# Fitting an antibody to a bacterial MOSC domain

A surface made largely of alanine, glycine, proline and other nonpolar residues gives an antibody few side chains to hydrogen-bond with. This site on a bacterial MOSC domain-containing protein mixes such residues with backbone groups and scattered acids, so a binder has to cover greasy patches without stranding polar atoms away from water.

Target sequence: MSVMKKVVALFIAEDGEAPMQAVDTVQLESGKGIVGDRYYHDKGTFSEKLAGLPDRELTLIESEKIADFNQTFGFDFSSGDFRRNIVTEGVDLNSLVDQEFSIGAVRLRGIRLCEPCAHLAGVLVPELLPGMVHKAGLRAQILEDGLINISDPIQI

Starting antibody Fv: VH: QVQLVESGGGVVRPGRSLRLSCAASGFTLSDYFMNWVRQAPGKGLEWVAYIIRSGNFTYYRDSVKGRFTISRDDSKNTLYLQMNSLRTEDTAVYYCARLDFEELDPNTAAYYMDVWGLGTTVTVSS VL: DIVMTQSPLSLSVTPGEPASISCRSSQSLDTETGLIYLDWYLQKPGHSPQLLIYLASERFSGVPDRFSGSGSGTEYTLKISRVEAEDVGVYYCMQRAFLPYTFGQGTKLEIK

The two are predicted to dock like this:
């Protein structure tokens, strides 16, 4: 990977059924998540299941995995359709499980893989389930409050 | 009773168009992924296209892509297949089929084509 | 496209005897969740297809327990433990792991 590790898109949704909205900046709060996002307000599809767990705070996905899925299955989904908060480029998110990393000045810890969601597959396409196993991103804990902007560098 | 009934088949010359309809009864069409599957005379089954629950995305087999359009009208509970630029190899019985999708747990689901229509025959010949 | 190959293409079975139909995929249909998106259909003479087995081994509602499915990787089998007259027709396997969905060429089952 010779590509710089960076944020290429940011998304939030007011609740679990609301469309993901692209934004240029997100405010992260340790223990809570992203201000304005569905999980920050306990309105996410999995908020009750994820309550009290350190991995409910935010989600990331590789733009490369989205592109590969689209190419393999012949789709043209946009990055927001996968309902993750942070879209990355140039980083192997699966390698960050149990690792600390930073985005801009914000420290994060990878907790576990974000596997494809059956609810999302029912709304989007069934092929999401077989097609995105171990490719659908990372759930992370926020270690320090701060801002993340599009193009922020990711340091491992 | 759950039922799918196709109509709109017929005999046409190559290059012409037909529009197939699939009327659903006993269930709400927009709750399901819907498919078209065809069967040429004396041949096996061939999947053609599907449309997702919202109707916003469709997928087609390569041989019909750009010529066929799957759509639906939820107010009429009816699925459609617009077939343009028909070729002799499109000659078949066309079935619509409902794909049921059941969430089993947060990361797994069962899905399968559980209800099939009666079929409508399209013959493309010169 | 994934090619699904059935064998035999036809068989004649004495009523009450078992039957076995094989389906081979051109690539593995295994998934990391263990769910295998392979289905079996029966098309009785003059009728539309009807679902028998989904997820390789799950019987659809109302399907008699004499029908069973098994397999993994590239090899799948439908078994009928005791063939009855109503089982006459053409059997198709179908994969749904990858688009386009593809069927086997069919196996015609007849009664001797």

HC and LC mark the antibody's heavy and light chains, and numbering is sequential along each chain. Each mutant is compared with the reference, the best design up to that point. The structures and binding effects may be plausible, but all are computed and none is measured.

## The light-chain edge

The first mutant changes LC glutamate 32 to leucine. The glutamate rests against target Val133 and His134 and hydrogen-bonds to the histidine. The replacement is predicted to be neutral and is not kept. Leucine touches both residues without the hydrogen bond, which suggests that the bond adds little.

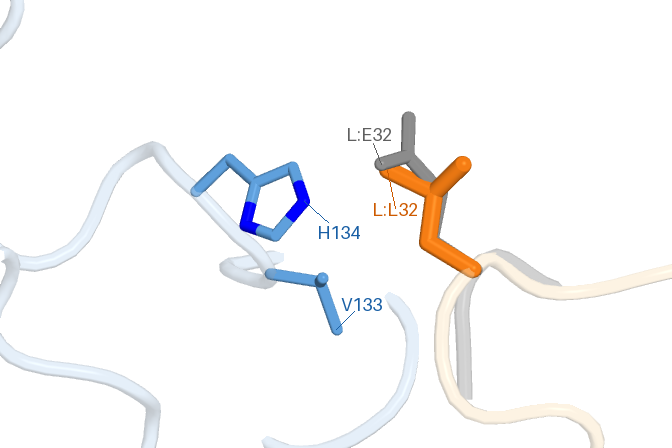
LC glutamate 32 to leucine, with the old side chain in gray, the new one in orange, and target Val133 and His134 in blue. These views use one predicted model apiece and draw its polar contacts as dashes; the text goes by what most predictions agree on, which may be fewer bonds.

## The heavy chain along the helical patch

HC alanine 109 to phenylalanine alters a CDR-H3 residue that only grazes target Ala118 and Leu129. The result is a large predicted loss, and alanine stays. The model cannot place this mutant reliably, but a reasonable guess is that the ring needs more room than the loop has.

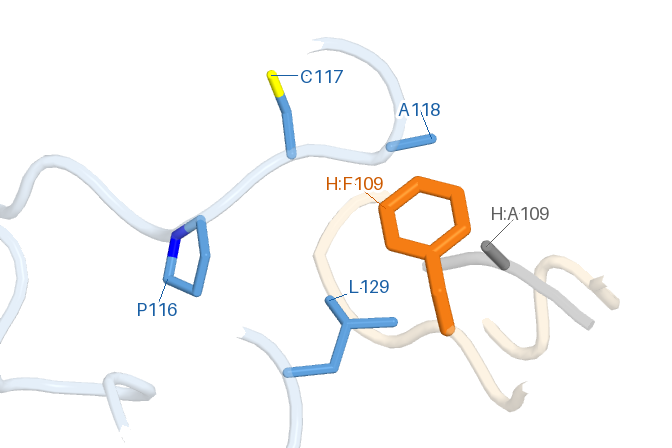
HC alanine 109 to phenylalanine, with target Pro116, Cys117, Ala118 and Leu129.

In CDR-H2, HC Arg53 lies against target Gly122 and hydrogen-bonds to its backbone. Changing arginine 53 to tyrosine makes the antibody less likely to bind, by the model, so arginine remains. No dependable structure emerges; perhaps a rigid ring cannot bring a donor to the backbone as flexible arginine does.

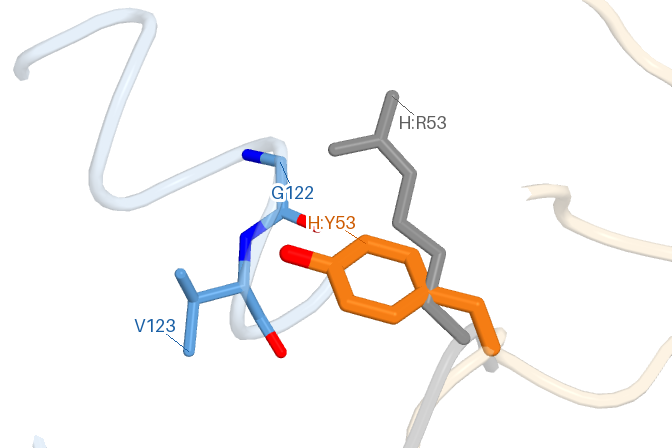
HC arginine 53 to tyrosine, with target Gly122 and Val123.

HC tyrosine 111 to leucine replaces a ring that sits on target Pro126. This mutant scores level with the reference and is set aside. Leucine still meets the proline, so a nonpolar contact seems sufficient here, aromatic or not.

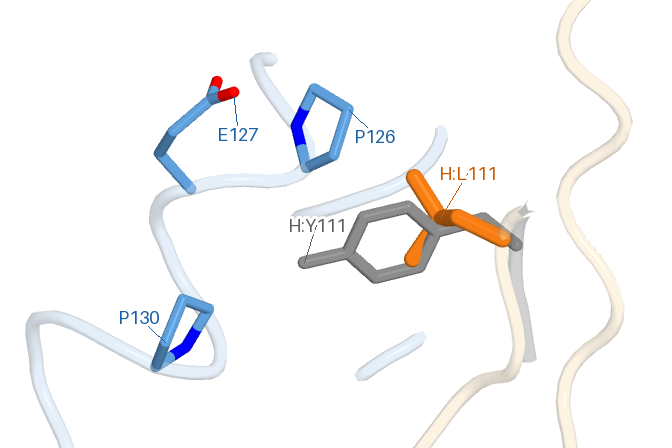
HC tyrosine 111 to leucine, with target Pro126, Glu127 and Pro130.

Next comes HC phenylalanine 33 to isoleucine, in CDR-H1, where the ring spans target Gly122, Val125 and Pro126. Predicted binding is about unchanged, and phenylalanine stays. Isoleucine reaches only Pro126, while HC Asn107 picks up target Glu115 and LC Thr33 picks up target Val133. These additions may offset the smaller footprint.

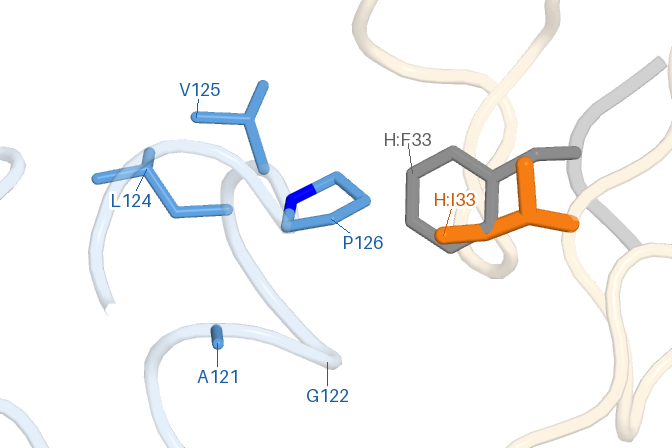
HC phenylalanine 33 to isoleucine, with target Gly122, Val125, Pro126 and their neighbors.

HC arginine 53 to asparagine puts a short amide in place of the side chain that bonds to the backbone of target Gly122. It is predicted to be deleterious and is dropped. The bound arrangement is again uncertain. Since both asparagine and tyrosine can donate hydrogen bonds, arginine's advantage may lie in its flexible reach or its charge.

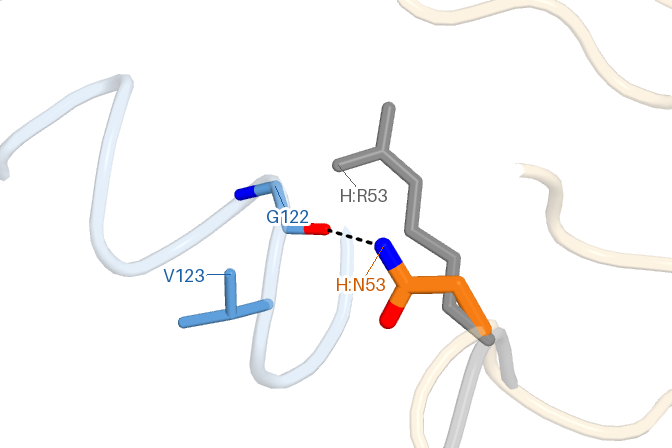
HC arginine 53 to asparagine, with target Gly122 and Val123.

## The light chain near target Pro130 and Val133

LC alanine 97 to leucine enlarges a CDR-L3 residue that just brushes target Phe73 and Pro130. The mutant scores above the reference and takes its place. Leucine settles against Pro130, and the hydrogen bond from LC Glu32 to target His134 disappears. The likely benefit is better burial of proline's nonpolar ring, which a methyl group can hardly reach.

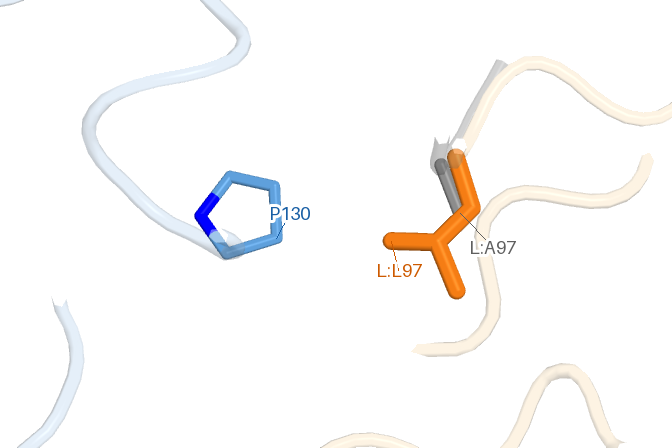
LC alanine 97 to leucine, with target Pro130.

On this background, LC glutamate 32 to leucine is tried again, with the glutamate now touching only target Val133. The model sees neither gain nor loss, so glutamate remains. Leucine makes the same contact, and the position appears indifferent to the choice between an acid and a hydrocarbon.

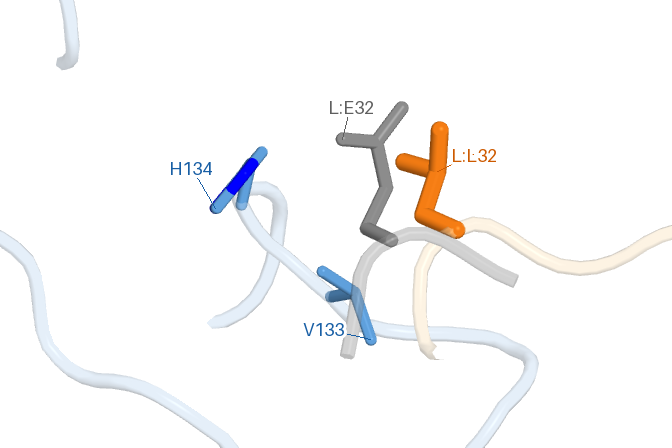
LC glutamate 32 to leucine, with target Val133 and His134.

## CDR-H3 around target Ala118

HC Asn107 hydrogen-bonds to the backbone of target Pro116. Changing asparagine 107 to valine is predicted to be neutral, and the reference stands. Valine cannot make that side-chain bond and only skims target Glu115, Pro116 and Leu129. The bond may be worth little more than the ones its partners would otherwise make with water.

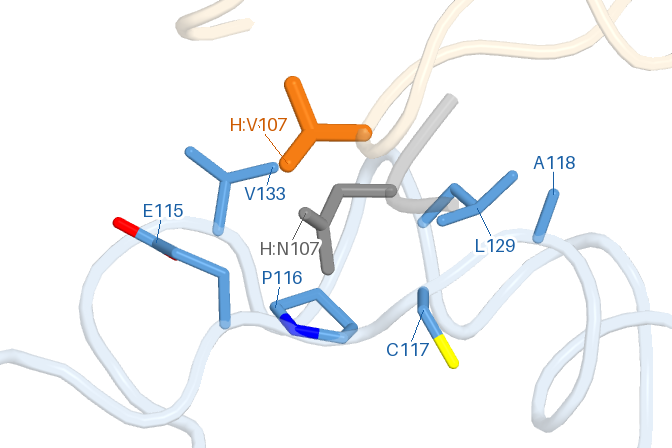
HC asparagine 107 to valine, with target Glu115, Pro116, Leu129 and nearby residues.

HC glutamate 103 to alanine shortens a side chain that, in the current reference, leans on target Ala118. The two designs score alike, and glutamate is retained. Alanine is left with a marginal contact there, implying that this packing contributes little.

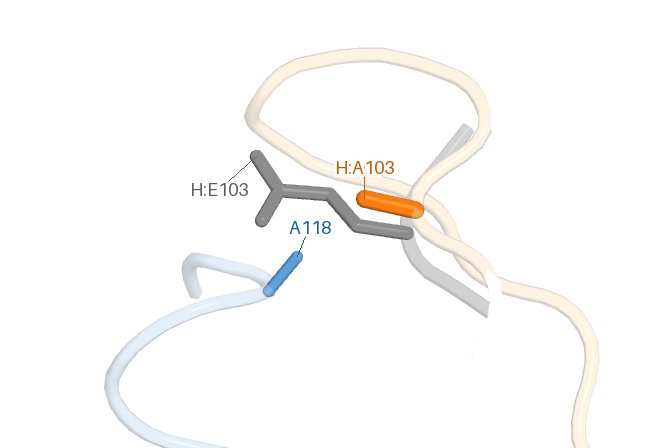
HC glutamate 103 to alanine, with target Ala118.

HC phenylalanine 101 to aspartate puts a small acid in place of a ring that covers target Ala118, Ala121, Gly122, Pro126 and Leu129. By the model, the mutant is about as likely to bind as the reference, and it is not adopted. Aspartate makes no lasting contact with the target. The contacts do not explain why losing so much packing has so little effect.

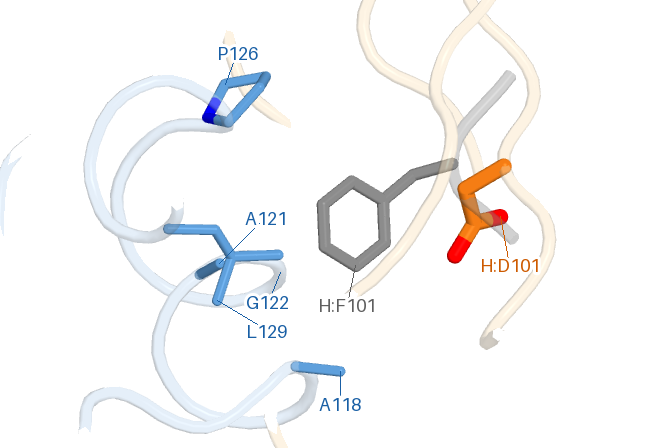
HC phenylalanine 101 to aspartate, with target Ala118, Ala121, Gly122, Pro126 and Leu129.

## CDR-H2 and the loop around target Phe77

HC phenylalanine 57 to lysine exchanges a ring resting on target Phe77 for a flexible, positively charged chain. This brings a large predicted gain, and the mutant becomes the reference. Lysine keeps the Phe77 contact, forms a salt bridge with target Asp76 and hydrogen-bonds to that residue's backbone. Nearby, HC Tyr59 now touches and hydrogen-bonds to Asp76, and HC Tyr50 meets target Phe75, while HC Phe101 loses target Gly122.

Lysine probably suits this loop because it matches both of its characters: the methylene groups can lie along the aromatic ring while the charged tip pairs with the acid.

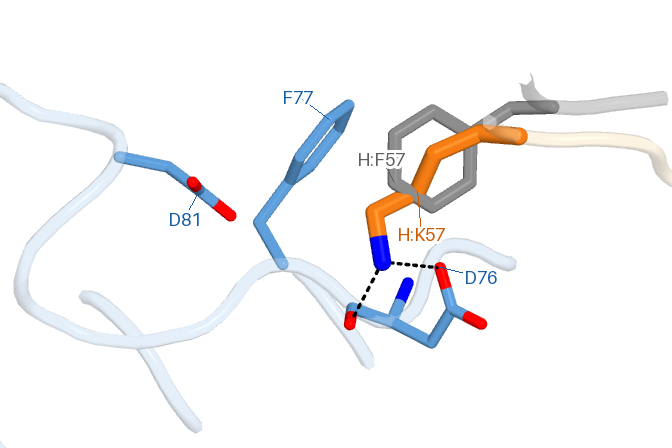
HC phenylalanine 57 to lysine, with target Asp76, Phe77 and Asp81.

## The heavy chain over target Ala118 to Pro126

With LC Leu97 and HC Lys57 in place, the next replacement is HC phenylalanine 101 to methionine. Here the ring contacts target Ala118, Ala121, Pro126 and Leu129. The change is predicted to be beneficial and is carried forward. Methionine gives up Leu129, keeps the others and reaches Gly122, while HC Tyr50 gains target Val125. A flexible chain may follow this surface more easily than a rigid ring. Given the neutral aspartate result on the earlier background, phenylalanine may pay a cost in fit that cancels its packing.

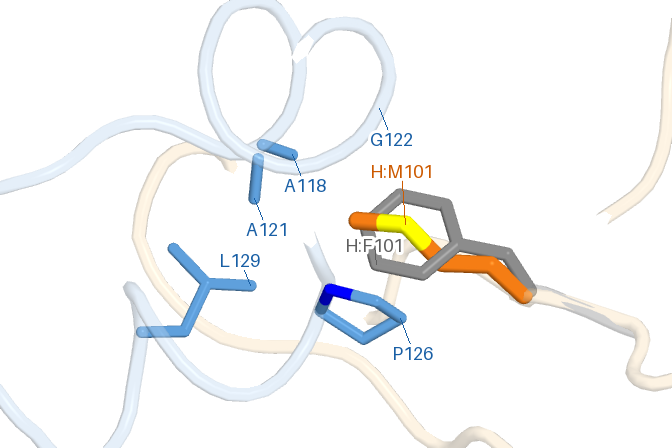
HC phenylalanine 101 to methionine, with target Ala118, Ala121, Gly122, Pro126 and Leu129.

HC aspartate 105 to serine removes a charge from a residue that scarcely reaches target Ala118. Predicted binding holds steady, and aspartate stays. Serine is just as loosely involved, so the position is probably peripheral.

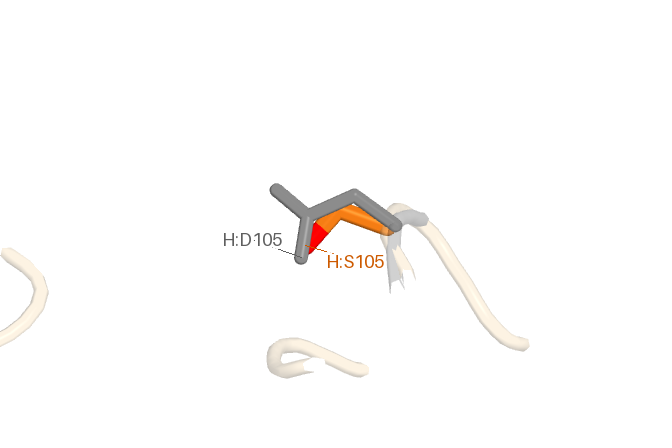
HC aspartate 105 to serine, with no target residue near enough to be drawn.

HC phenylalanine 33 to histidine swaps the ring that now covers target Gly122, Leu124, Val125 and Pro126 for a smaller, polar one. The mutant scores below the reference and is not kept. Histidine holds only Pro126, and HC Arg53 loses its packing against Gly122, although HC Ile52 gains target Phe77 and HC Tyr59 bonds to the backbone of target Asp76. Isoleucine has the same reduced footprint without a penalty, so the cause may be histidine's polarity, the disturbance of Arg53 or the changed background.

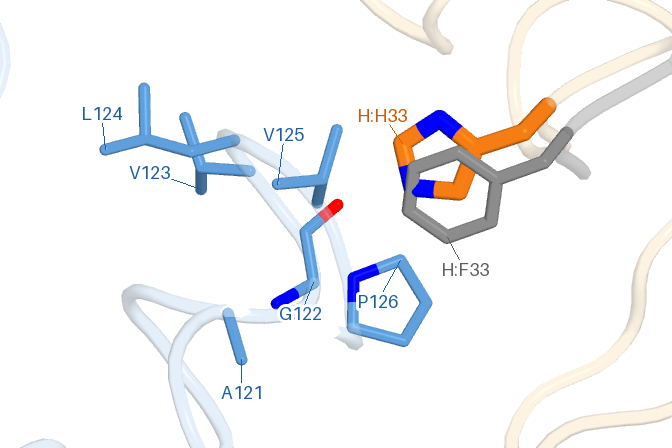
HC phenylalanine 33 to histidine, with target residues Ala121 through Pro126.

## The whole interface

The best design combines LC alanine 97 to leucine, HC phenylalanine 57 to lysine and HC phenylalanine 101 to methionine. By the model it is far more likely to bind than the starting antibody, and its interface is predicted with confidence.

Final sequence: VH: QVQLVESGGGVVRPGRSLRLSCAASGFTLSDYFMNWVRQAPGKGLEWVAYIIRSGNKTYYRDSVKGRFTISRDDSKNTLYLQMNSLRTEDTAVYYCARLDMEELDPNTAAYYMDVWGLGTTVTVSS VL: DIVMTQSPLSLSVTPGEPASISCRSSQSLDTETGLIYLDWYLQKPGHSPQLLIYLASERFSGVPDRFSGSGSGTEYTLKISRVEAEDVGVYYCMQRLFLPYTFGQGTKLEIK

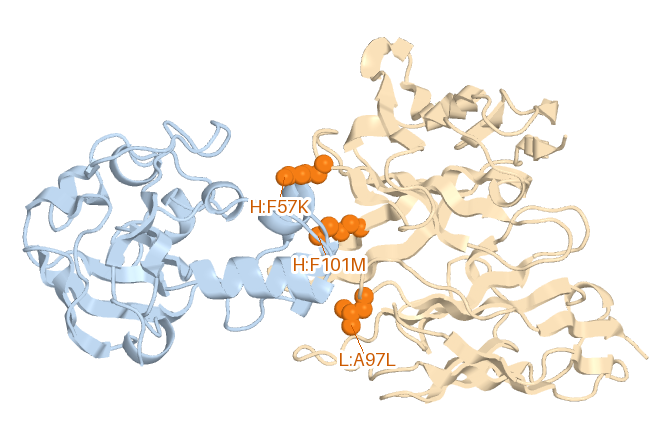
The final complex, with the target in pale blue, the antibody in pale orange, and LC Leu97, HC Lys57 and HC Met101 as orange spheres.

At target Asp76 and Phe77, the predictions favor a positive charge on a long, flexible stem, supplied by HC Lys57 with HC Tyr59 alongside. Over the helical patch, they favor nonpolar side chains that fit: methionine at HC 101, leucine at LC 97 against target Pro130, and phenylalanine at HC 33, where isoleucine is tolerated in the starting design. They also prefer arginine at HC 53 to reach the backbone of target Gly122.

The replacements tried at LC 32 and at HC 103, 105, 107 and 111 make little predicted difference. The ones to avoid, by the model, are tyrosine or asparagine at HC 53, histidine at HC 33 and, above all, a bulky phenylalanine in place of the small alanine at HC 109.